# Mutating an antibody Fv against a bacterial DUF4440 domain-containing protein

Target sequence: MQQTDLAPDRTQDIQTLEDLNRHYVRSAEQSDAAWYQEHLAEDFLSSHRDGSIVDRAGFLQRISGPYPGTNLQAVDVQIRLVGELALIHAGFRYKSLDGKWGSGRYTDIYARRQQRWLCVSAHFNRF

Starting Fv: VH: EVQLVESGAEVKKPGSSVKVSCKASGGTFRRYEYTWVRQAPGQGLEWVGGFILLKGLRNYAQKFQGRVTITADESTSTAYMELTSLTSEDTAVYYCARDPRGYDETKYPWGQGTLVTVSS VL: DIQLTQSPSSLSASVGDRVTITCQASQDIFGWLNWYQQKPGKAPNLLIYDAKILQTGVPSRFRGSGSGTDFTFTISSLQPEDIATYYCQQTFDYPYTFGQGTRLEIK

Structure prediction before any mutation:
């Protein structure tokens, strides 16, 4: 049995996912729907604190409105590779428009599809 | 490619004010933070303030609070910094910059700088 | 305001030398630090953001590291075109303050 010479580089995968996580967070802060249009999977679902589940179209609509804060920062980021899936566990902090710091945590799930990592699931909780 | 083009050099008298413009090309104007940084001759970089049009949010360094106003005109993609009650200590090159928290090379340019000279 | 202290304030080195500049923050800024190169008469040029991420198009001899309060900028093999003043800037919280700068010269 021959192994393919296209086996994934785990170091490169982690670096790619770190970059994706940074863009995900900053694109939320900047209301940059174009980034999400490129990186959310067609079957993307997001679970929200209000009990809703939002699909790709609904998420793109929500992110297009102004994010209600600044200085949005991912903290304590842990990336776990599980075959062709990657789980990103992180905390986040933000400065609300009234100047007070807020926080929360999120878990995002990426799947490798057609040689690209696409976000297939997100869940976050604002404290 | 995003470019920031600033207005030309100005000579001002003490006690007057100056308004420097920064015209952005490329990209979406309203969602980015436009900031101002100055540099007096032979000195380091000093953050003046910033503005995010989408959020209507202004932040100024304490030193400039009450003398600086940063505004924007979305229809012309132009940010403005006005500094009042000028003294000779305000003589500096004033740079505009976009997205000081940088993460994309096309979203983090600096203007060429505007020399403001305050002299009697 | 978050203060950034760069060390050294100036240095001279030979072409091919390894150059190290440090930046210390007065409080935890996690990884929210930029490094800039500024040549005389020019605007600052972003080299590194988020403490360690090389801006697109920047040569790989430039490297950033550190987190929390202590950060390091390194040029692995100094080139003649690297003569400049280098600044750190924190982007953790307003105002986004700069270090005082480090002037780099060739011997």
């Amino acid at each position: 049995m021959q192994q393919t010479d296209l086996a994934p580089d785990r170091t490169q995968d982690i670096q790619t996912l770190e970059d994706l996580n940074r863009h995900y967070v900053r694109s939320a802060e900047q209301s940059d729907a174009a980034w999400y249009q490129e990186h959310l999977a067609e079957d993307f679902l997001s679970s929200h604190r209000d009990g809703s589940i939002v699909d790709r179209a609904g998420f793109l609509q929500r992110i297009s409105g102004p994010y209600p804060g600044t200085n949005l920062q991912a903290v304590d980021v842990q990336i776990r590779l599980v075959g062709e899936l990657a789980l990103i566990h992180a905390g986040f902090r933000y400065k609300s428009l009234d100047g007070k710091w807020g926080s929360g945590r999120y878990t995002d799930i990426y799947a490798r599809r057609q040689q690209r990592w696409l976000c297939v699931s997100a869940h976050f909780n604002r404290f | 490619e995003v470019q920031l083009v600033e207005s030309g050099a100005e000579v001002k008298k003490p006690g007057s004010s100056v308004k420097v413009s920064c015209k952005a090309s490329g990209g979406t104007f309203r969602r980015y933070e436009y900031t101002w940084v100055r540099q007096a001759p032979g000195q380091g970089l000093e953050w003046v303030g910033g503005f995010i049009l989408l959020k209507g949010l202004r932040n100024y360094a304490q030193k400039f609070q009450g003398r600086v106003t940063i505004t924007a005109d979305e229809s012309t993609s132009t940010a403005y910094m006005e500094l009042t009650s000028l003294t000779s200590e305000d003589t500096a090159v004033y740079y505009c910059a976009r997205d000081p928290r940088g993460y994309d090379e096309t979203k983090y340019p600096w203007g060429q700088g505007t020399l403001v000279t305050v002299s009697s | 305001d978050i203060q950034l202290t760069q060390s050294p304030s100036s240095l001279s080195a030979s072409v091919g030398d390894r150059v190290t500049i440090t930046c210390q923050a007065s409080q935890d800024i996690f990884g929210w630090l930029n490094w800039y190169q500024q040549k005389p008469g020019k605007a600052p040029n972003l080299l590194i953001y988020d403490a360690k991420i090389l801006q697109t198009g920047v040569p790989s001899r430039f490297r950033g590291s550190g987190s929390g309060t202590d950060f390091t900028f390194t040029i692995s093999s100094l080139q003649p075109e690297d003569i400049a003043t280098y600044y750190c800037q924190q982007t953790f919280d307003y105002p986004y303050t700069f270090g005082q700068g480090t002037r780099l010269e060739i011997k």

The site on the DUF4440 protein has a polar helical stretch carrying R22, R26, E29 and Q30, followed by loop residues S31 and D32. It extends across the loop from P66 to L72 and onto a strand surface made of Q73, R93, K95 and W101. The heavy chain of the starting Fv covers much of the helix and loops, while the light chain lies mainly against the strands.

All structures and binding outcomes here are computed predictions, with no measurement behind them. Residues are numbered sequentially along each chain.

## Mutant 1

With heavy-chain R31T + light-chain F30Q, predicted affinity for the target falls sharply. In the starting design, heavy-chain R31 in CDR-H1 rests against target Q30 and forms a salt bridge with D32, while light-chain F30 in CDR-L1 lies against target R93. Threonine removes the charge and glutamine the aromatic ring. The mutant has no reliable pose, and either loss could be responsible. The starting design stays.

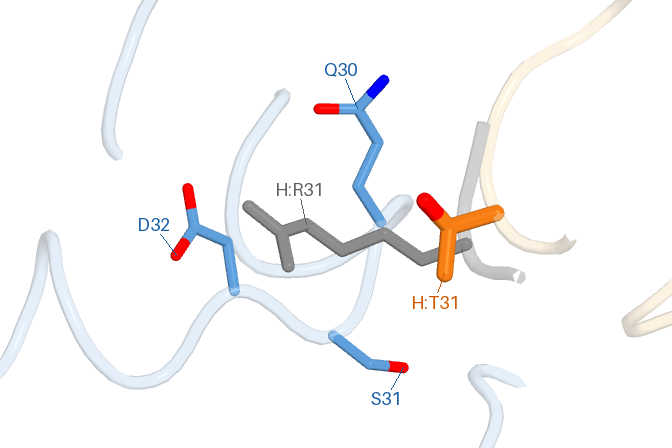
Heavy-chain R31T near target Q30, S31 and D32, with the old side chain gray, the new one orange and target residues blue. Here and below, any dashes link polar atoms that lie close in one sampled model; the text counts only contacts that most of the models share.

## Mutant 2

As a variant of the starting design, heavy-chain Y103F + light-chain Y96I is predicted to be a much weaker binder. Heavy-chain Y103 in CDR-H3 leans on target R26 and hydrogen-bonds to Q30, and light-chain Y96 in CDR-L3 hydrogen-bonds to target N71. Neither replacement has a hydroxyl, and isoleucine also changes the shape. The mutant cannot be placed with confidence, and both mutations are dropped.

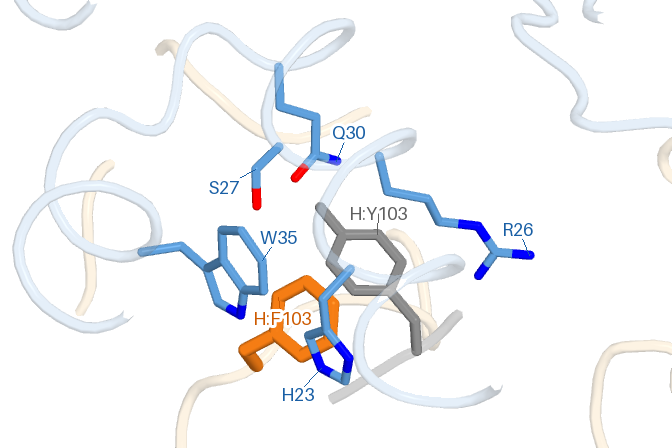
Heavy-chain Y103F overlaid on the earlier pose, near target R26 and Q30.

## Mutant 3

The heavy-chain D99Q + light-chain D50W mutant's modelled engagement with the target fades badly. Heavy-chain D99 in CDR-H3 originally hydrogen-bonds to target Q30, and light-chain D50 in CDR-L2 just grazes target R22. Removing negative charge near an arginine-bearing helix may be costly, as may tryptophan's bulk, but the pose is too uncertain to tell. Neither is kept.

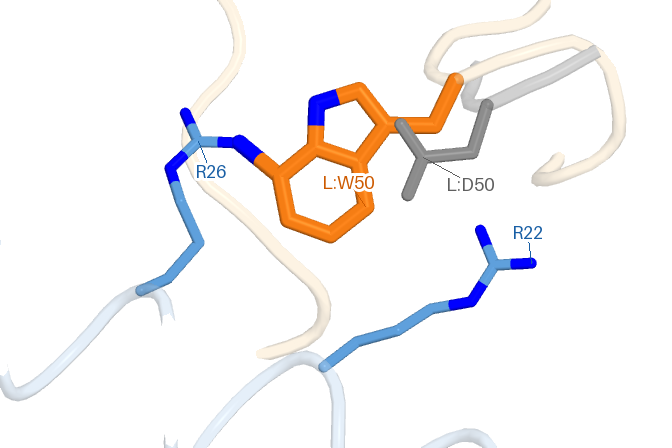
Light-chain D50W beside target R22 and R26.

## Mutant 4

The takeaway for heavy-chain L54S + heavy-chain D99G + light-chain D93F is that predicted binding deteriorates severely. These mutations remove the CDR-H2 leucine against target P66, the CDR-H3 aspartate bonded to Q30, and the CDR-L3 aspartate that pairs with K95 and touches W101. No dependable complex emerges, and the damage cannot be assigned to one position. The starting design remains the best design so far.

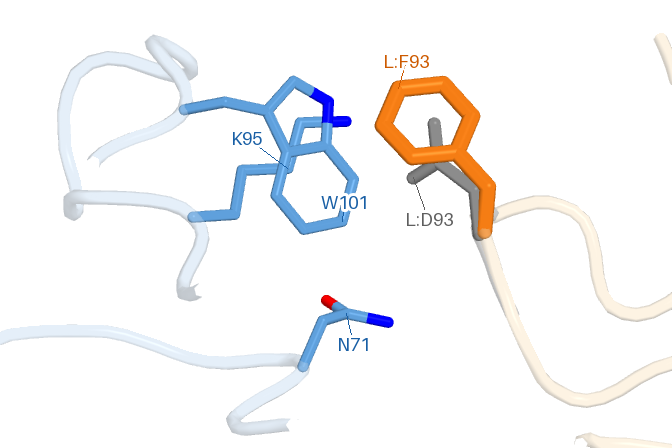
Light-chain D93F overlaid on the earlier pose, with target N71, K95 and W101.

## Mutant 5

The computed interaction made by heavy-chain R31H+D99N loses a great deal of strength against the starting design. Histidine is shorter than arginine and mostly neutral, so it is unlikely to keep the salt bridge to target D32. Asparagine could still hydrogen-bond to target Q30, but lacks aspartate's charge. Without a trustworthy pose, these remain chemical guesses. The pair is discarded.

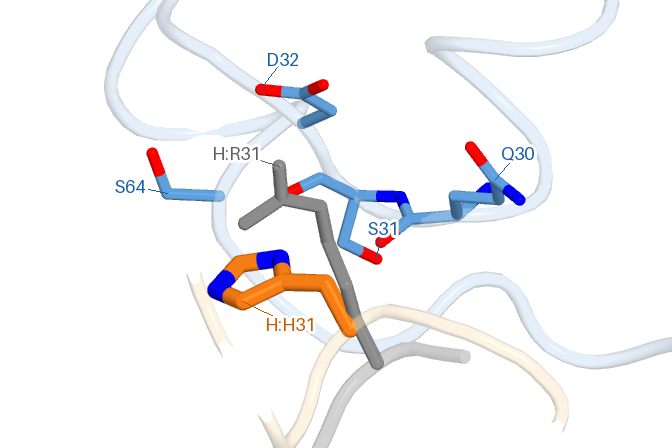
Heavy-chain R31H with target Q30, S31 and D32.

## Mutant 6

If heavy-chain R31Y+R101K+Y103F is engineered into the Fv, the target is expected to find it a far looser partner. Heavy-chain R101 in CDR-H3, although close to the like-charged target R26, forms a salt bridge with E29, touches N71 and hydrogen-bonds to the L72 backbone. Lysine keeps the charge but may not reproduce that geometry. The other mutations remove groups that bond to target D32 and Q30. The mutant's placement is unresolved, and the starting design stays.

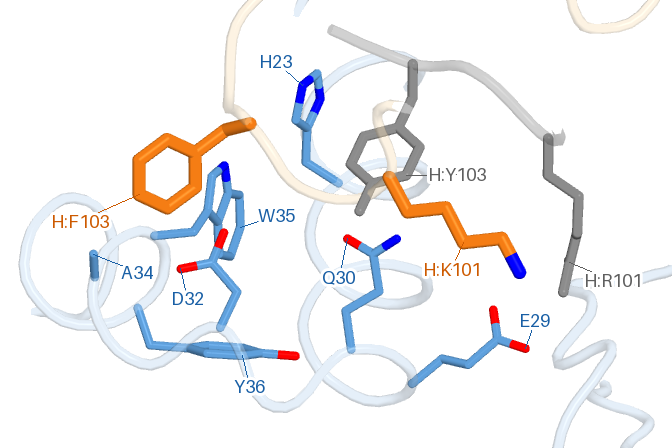
Heavy-chain R101K+Y103F overlaid on the earlier pose, near target H23, E29, Q30 and D32.

## Mutant 7

With light-chain W32F, predicted affinity rises. This CDR-L1 residue lies against target Q73 both before and after, while elsewhere heavy-chain R101 loses its hydrogen bond to the target L72 backbone. The smaller ring may fit the strand surface more comfortably, though the contacts do not explain the gain. This mutant becomes the best design so far.

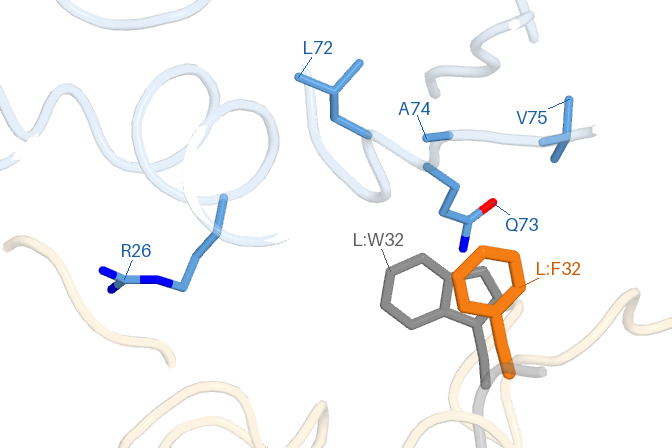
Light-chain W32F beside target L72, Q73, A74 and V75.

## Mutant 8

As a variant of the best design so far, light-chain D93G is a much weaker predicted binder. Glycine has no side chain to pair with target K95 or rest against W101, and no convincing pose is found. This single mutation shows that the aspartate matters, probably through its charge, although glycine may also loosen CDR-L3. Light-chain D93 stays.

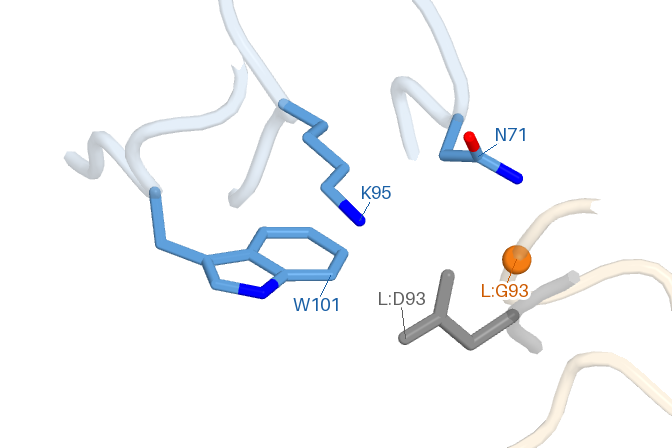
Light-chain D93G with target N71, K95 and W101.

## Mutant 9

The heavy-chain D99I + light-chain F30E mutant's modelled engagement with the target fades. Heavy-chain D99 by now only brushes target R26 and Q30, and isoleucine finds no lasting contact. Light-chain E30 trades phenylalanine's packing against target V75 and R93 for a salt bridge with R93.

Elsewhere, heavy-chain R101 gains a hydrogen bond to target N71 but loses its salt bridge to E29, and heavy-chain L57 leaves target T70. Light-chain F32 reaches target N71 and W101, while light-chain F92 loses its backbone bond to target Q73. The new contacts apparently do not repay the losses, and neither mutation is kept.

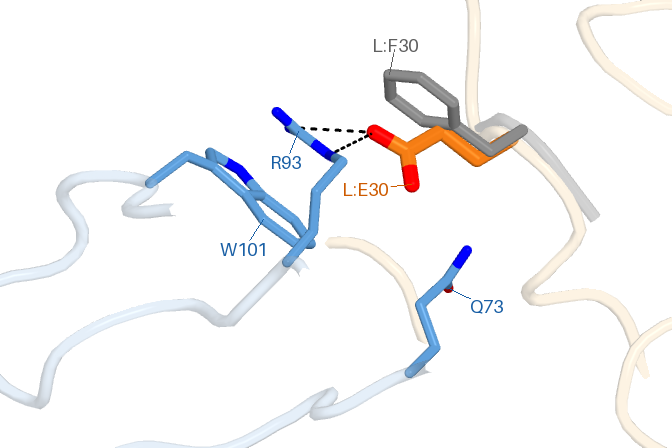
Light-chain F30E near target Q73, R93 and W101, with the old binder overlaid on the new pose.

## Mutant 10

For heavy-chain R31N+Y103F, the takeaway is that predicted binding holds about steady. Heavy-chain N31 gives up the salt bridge with target D32 and hydrogen-bonds to the backbone of Q30 and S31. Heavy-chain F103 keeps contact with target R26 and extends to R22 and H23, while heavy-chain K55 loses its hold on the target Y67 backbone and T70.

Neither the arginine nor the tyrosine hydroxyl appears essential in this background. With no clear gain, the light-chain W32F design remains the best design so far.

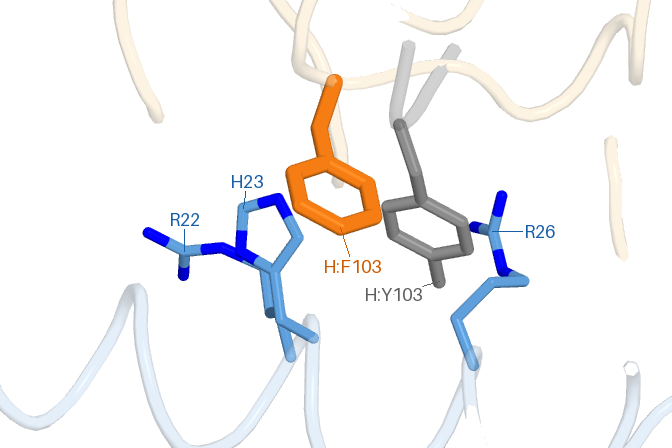
Heavy-chain Y103F with target R22, H23 and R26.

## Mutant 11

The computed interaction made by heavy-chain R31N + heavy-chain Y103K + light-chain F92A gains strength over the best design so far. Heavy-chain N31 again replaces the salt bridge to target D32 with a bond to the Q30 backbone. Heavy-chain K103 gives up tyrosine's contact with target R26 and forms a salt bridge with E38. In CDR-L3, light-chain A92 bonds through its backbone to target K95, replacing phenylalanine's backbone bonds to N71 and Q73 and its packing against Q73 and W101.

Heavy-chain L57 shifts from target T70 to L97, and the heavy-chain R101 backbone bonds to target Q30. Light-chain F30 leaves target V75 for W101, which light-chain D93 no longer touches. The gain may reflect the new charge pair, the resettled interface or both. All three mutations carry forward.

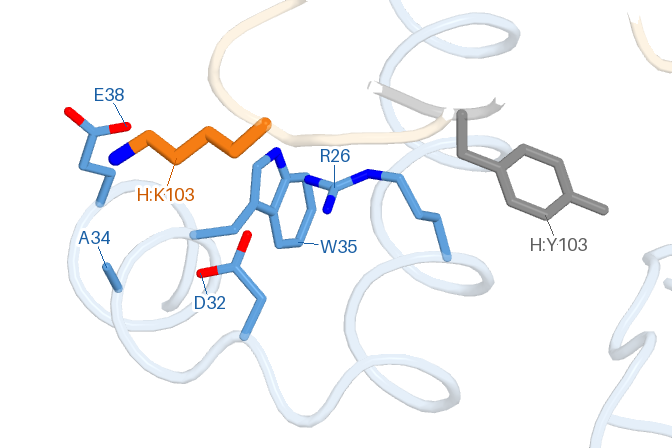
Heavy-chain Y103K near target R26, D32 and E38, with the old binder overlaid on the new pose.

## Mutant 12

If heavy-chain N31F + heavy-chain G102S + light-chain F30R is introduced, the Fv is expected to be a much looser partner. Phenylalanine cannot reproduce the asparagine's bond to the target Q30 backbone. Serine adds bulk where the CDR-H3 glycine skims target H23, R26 and Q30, and arginine puts positive charge where a ring lies against target R93 and W101. Any of these could hurt, and the pose is uncertain. None is kept.

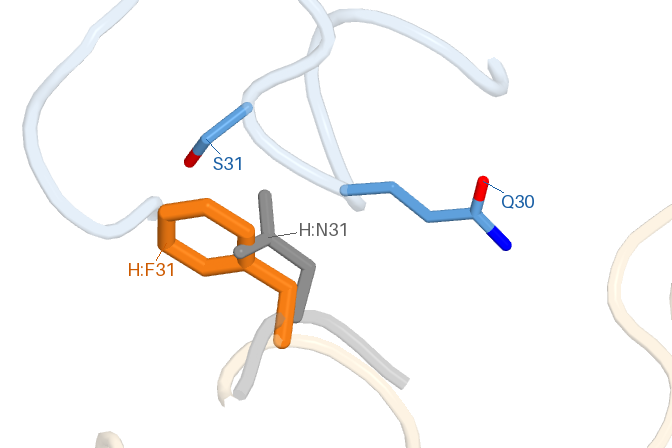
Heavy-chain N31F overlaid on the earlier pose, beside target Q30 and S31.

## Mutant 13

With heavy-chain E105G + light-chain G31T, predicted affinity rises. In CDR-L1, threonine turns glycine's glancing contact with target Q73 into a hydrogen bond. Heavy-chain position 105 in CDR-H3 has no persistent target contact before or after, and light-chain Y49 loses a hydrogen bond to target R22. The threonine's bond is a plausible cause, but an indirect effect of heavy-chain G105 on its loop cannot be excluded. Both mutations join the best design so far.

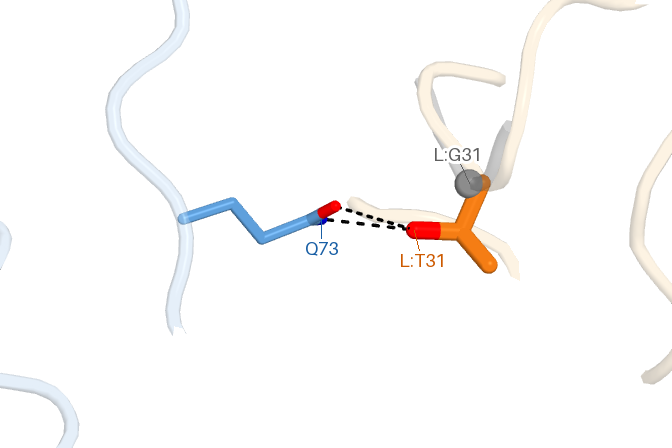
Light-chain G31T beside target Q73.

## Mutant 14

As a variant of the best design so far, light-chain F32Y is predicted to be a far weaker binder. The phenylalanine now nestles among target N71, Q73, R93 and W101. Tyrosine keeps only Q73 from that group and hydrogen-bonds to the target A74 backbone. Heavy-chain D99 gains a salt bridge to target R26 and a hydrogen bond to Q30, without rescuing the result. Accommodating the hydroxyl probably pulls the ring out of its seat. Light-chain F32 stays.

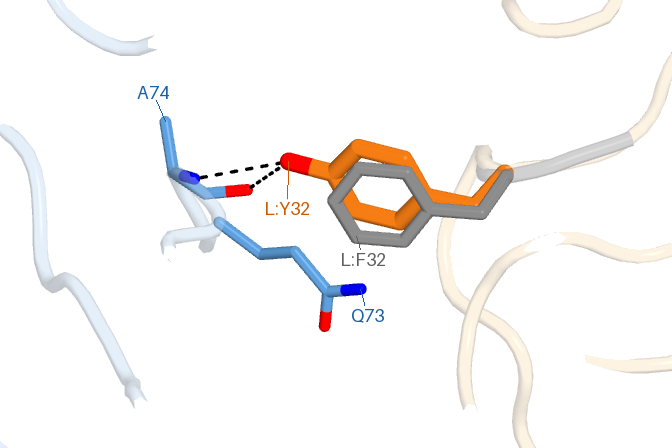
Light-chain F32Y near target Q73 and A74, with the old binder overlaid on the new pose.

## Mutant 15

For heavy-chain N31Y + heavy-chain L54F + light-chain F30R, modelled engagement with the target fades steeply. Large rings replace the asparagine bonded to the target Q30 and S31 backbone and the leucine against target P66. Arginine again risks repulsion from target R93. No reliable pose separates crowding from charge effects, and all three are dropped.

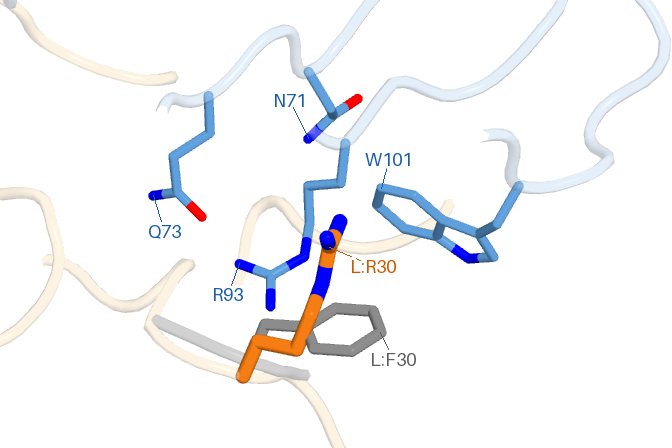
Light-chain F30R overlaid on the earlier pose, with target Q73, R93 and W101.

## Mutant 16

The takeaway for light-chain F30M+F32L+T91N is that predicted binding deteriorates greatly. The CDR-L1 rings covering target R93 and W101 become aliphatic chains, and the CDR-L3 residue whose backbone bonds to target N71 changes too. Hydrophobicity without a flat ring may be insufficient here, although the pose is unresolved and light-chain T91N could contribute. The mutations are discarded.

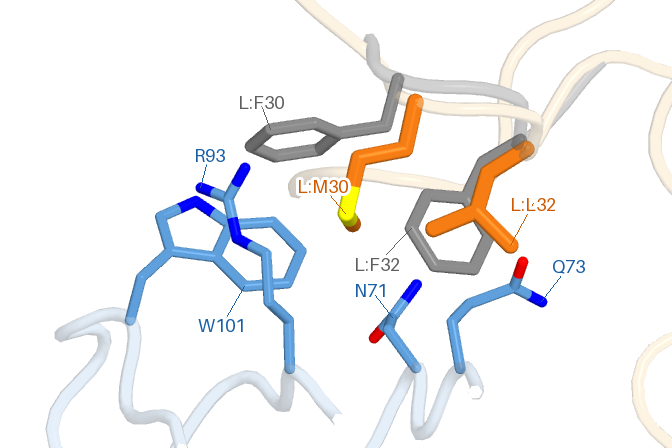
Light-chain F30M+F32L with target N71, Q73, R93 and W101.

## The resulting design

The overall best is mutant 13, predicted to bind far better than the start and with a confidently modelled interface. It carries heavy-chain R31N+Y103K+E105G and light-chain G31T+W32F+F92A.

Final Fv: VH: EVQLVESGAEVKKPGSSVKVSCKASGGTFRNYEYTWVRQAPGQGLEWVGGFILLKGLRNYAQKFQGRVTITADESTSTAYMELTSLTSEDTAVYYCARDPRGKDGTKYPWGQGTLVTVSS VL: DIQLTQSPSSLSASVGDRVTITCQASQDIFTFLNWYQQKPGKAPNLLIYDAKILQTGVPSRFRGSGSGTDFTFTISSLQPEDIATYYCQQTADYPYTFGQGTRLEIK

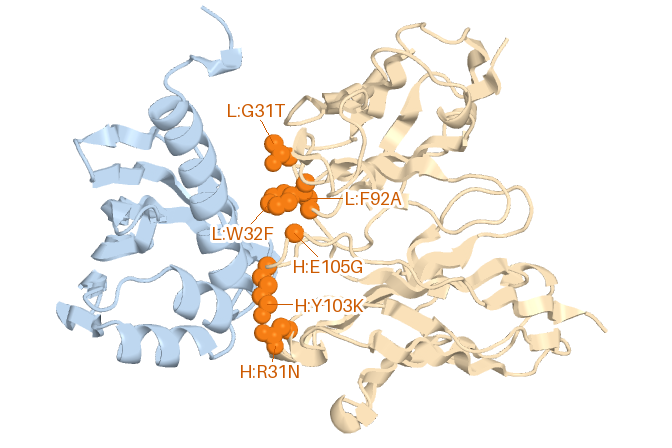
The final complex, with the target pale blue, the binder pale orange and side chains that differ from the start as orange spheres.

## What this target wants from a binder

On the strand surface, the predictions favor phenylalanine at light-chain 32, against target N71, Q73, R93 and W101, and aspartate at light-chain 93, paired with target K95. Single mutations support both choices. Evidence from combined mutations also favors phenylalanine at light-chain 30, threonine at light-chain 31 to bond with target Q73, and a small alanine at light-chain 92.

Along the helix and loops, the favored design uses heavy-chain N31 to bond to the target backbone and heavy-chain R101 to pair with target E29. Heavy-chain K103 ends up against target D32, so its earlier salt bridge to E38 seems dispensable. Heavy-chain L54 and L57 cover target P66 and L97, while heavy-chain K55, never mutated, bonds to the target backbone at E29, Y67 and G69.

The predictions disfavor tyrosine and, less strongly, tryptophan at light-chain 32, as well as loss of light-chain D93. Replacing light-chain F30 or heavy-chain D99, or putting a ring at heavy-chain 31, fares poorly each time, though always alongside other mutations. A new hydrogen bond or salt bridge appears to be a poor trade when it costs the CDR-L1 rings their packing against target R93 and its neighbours.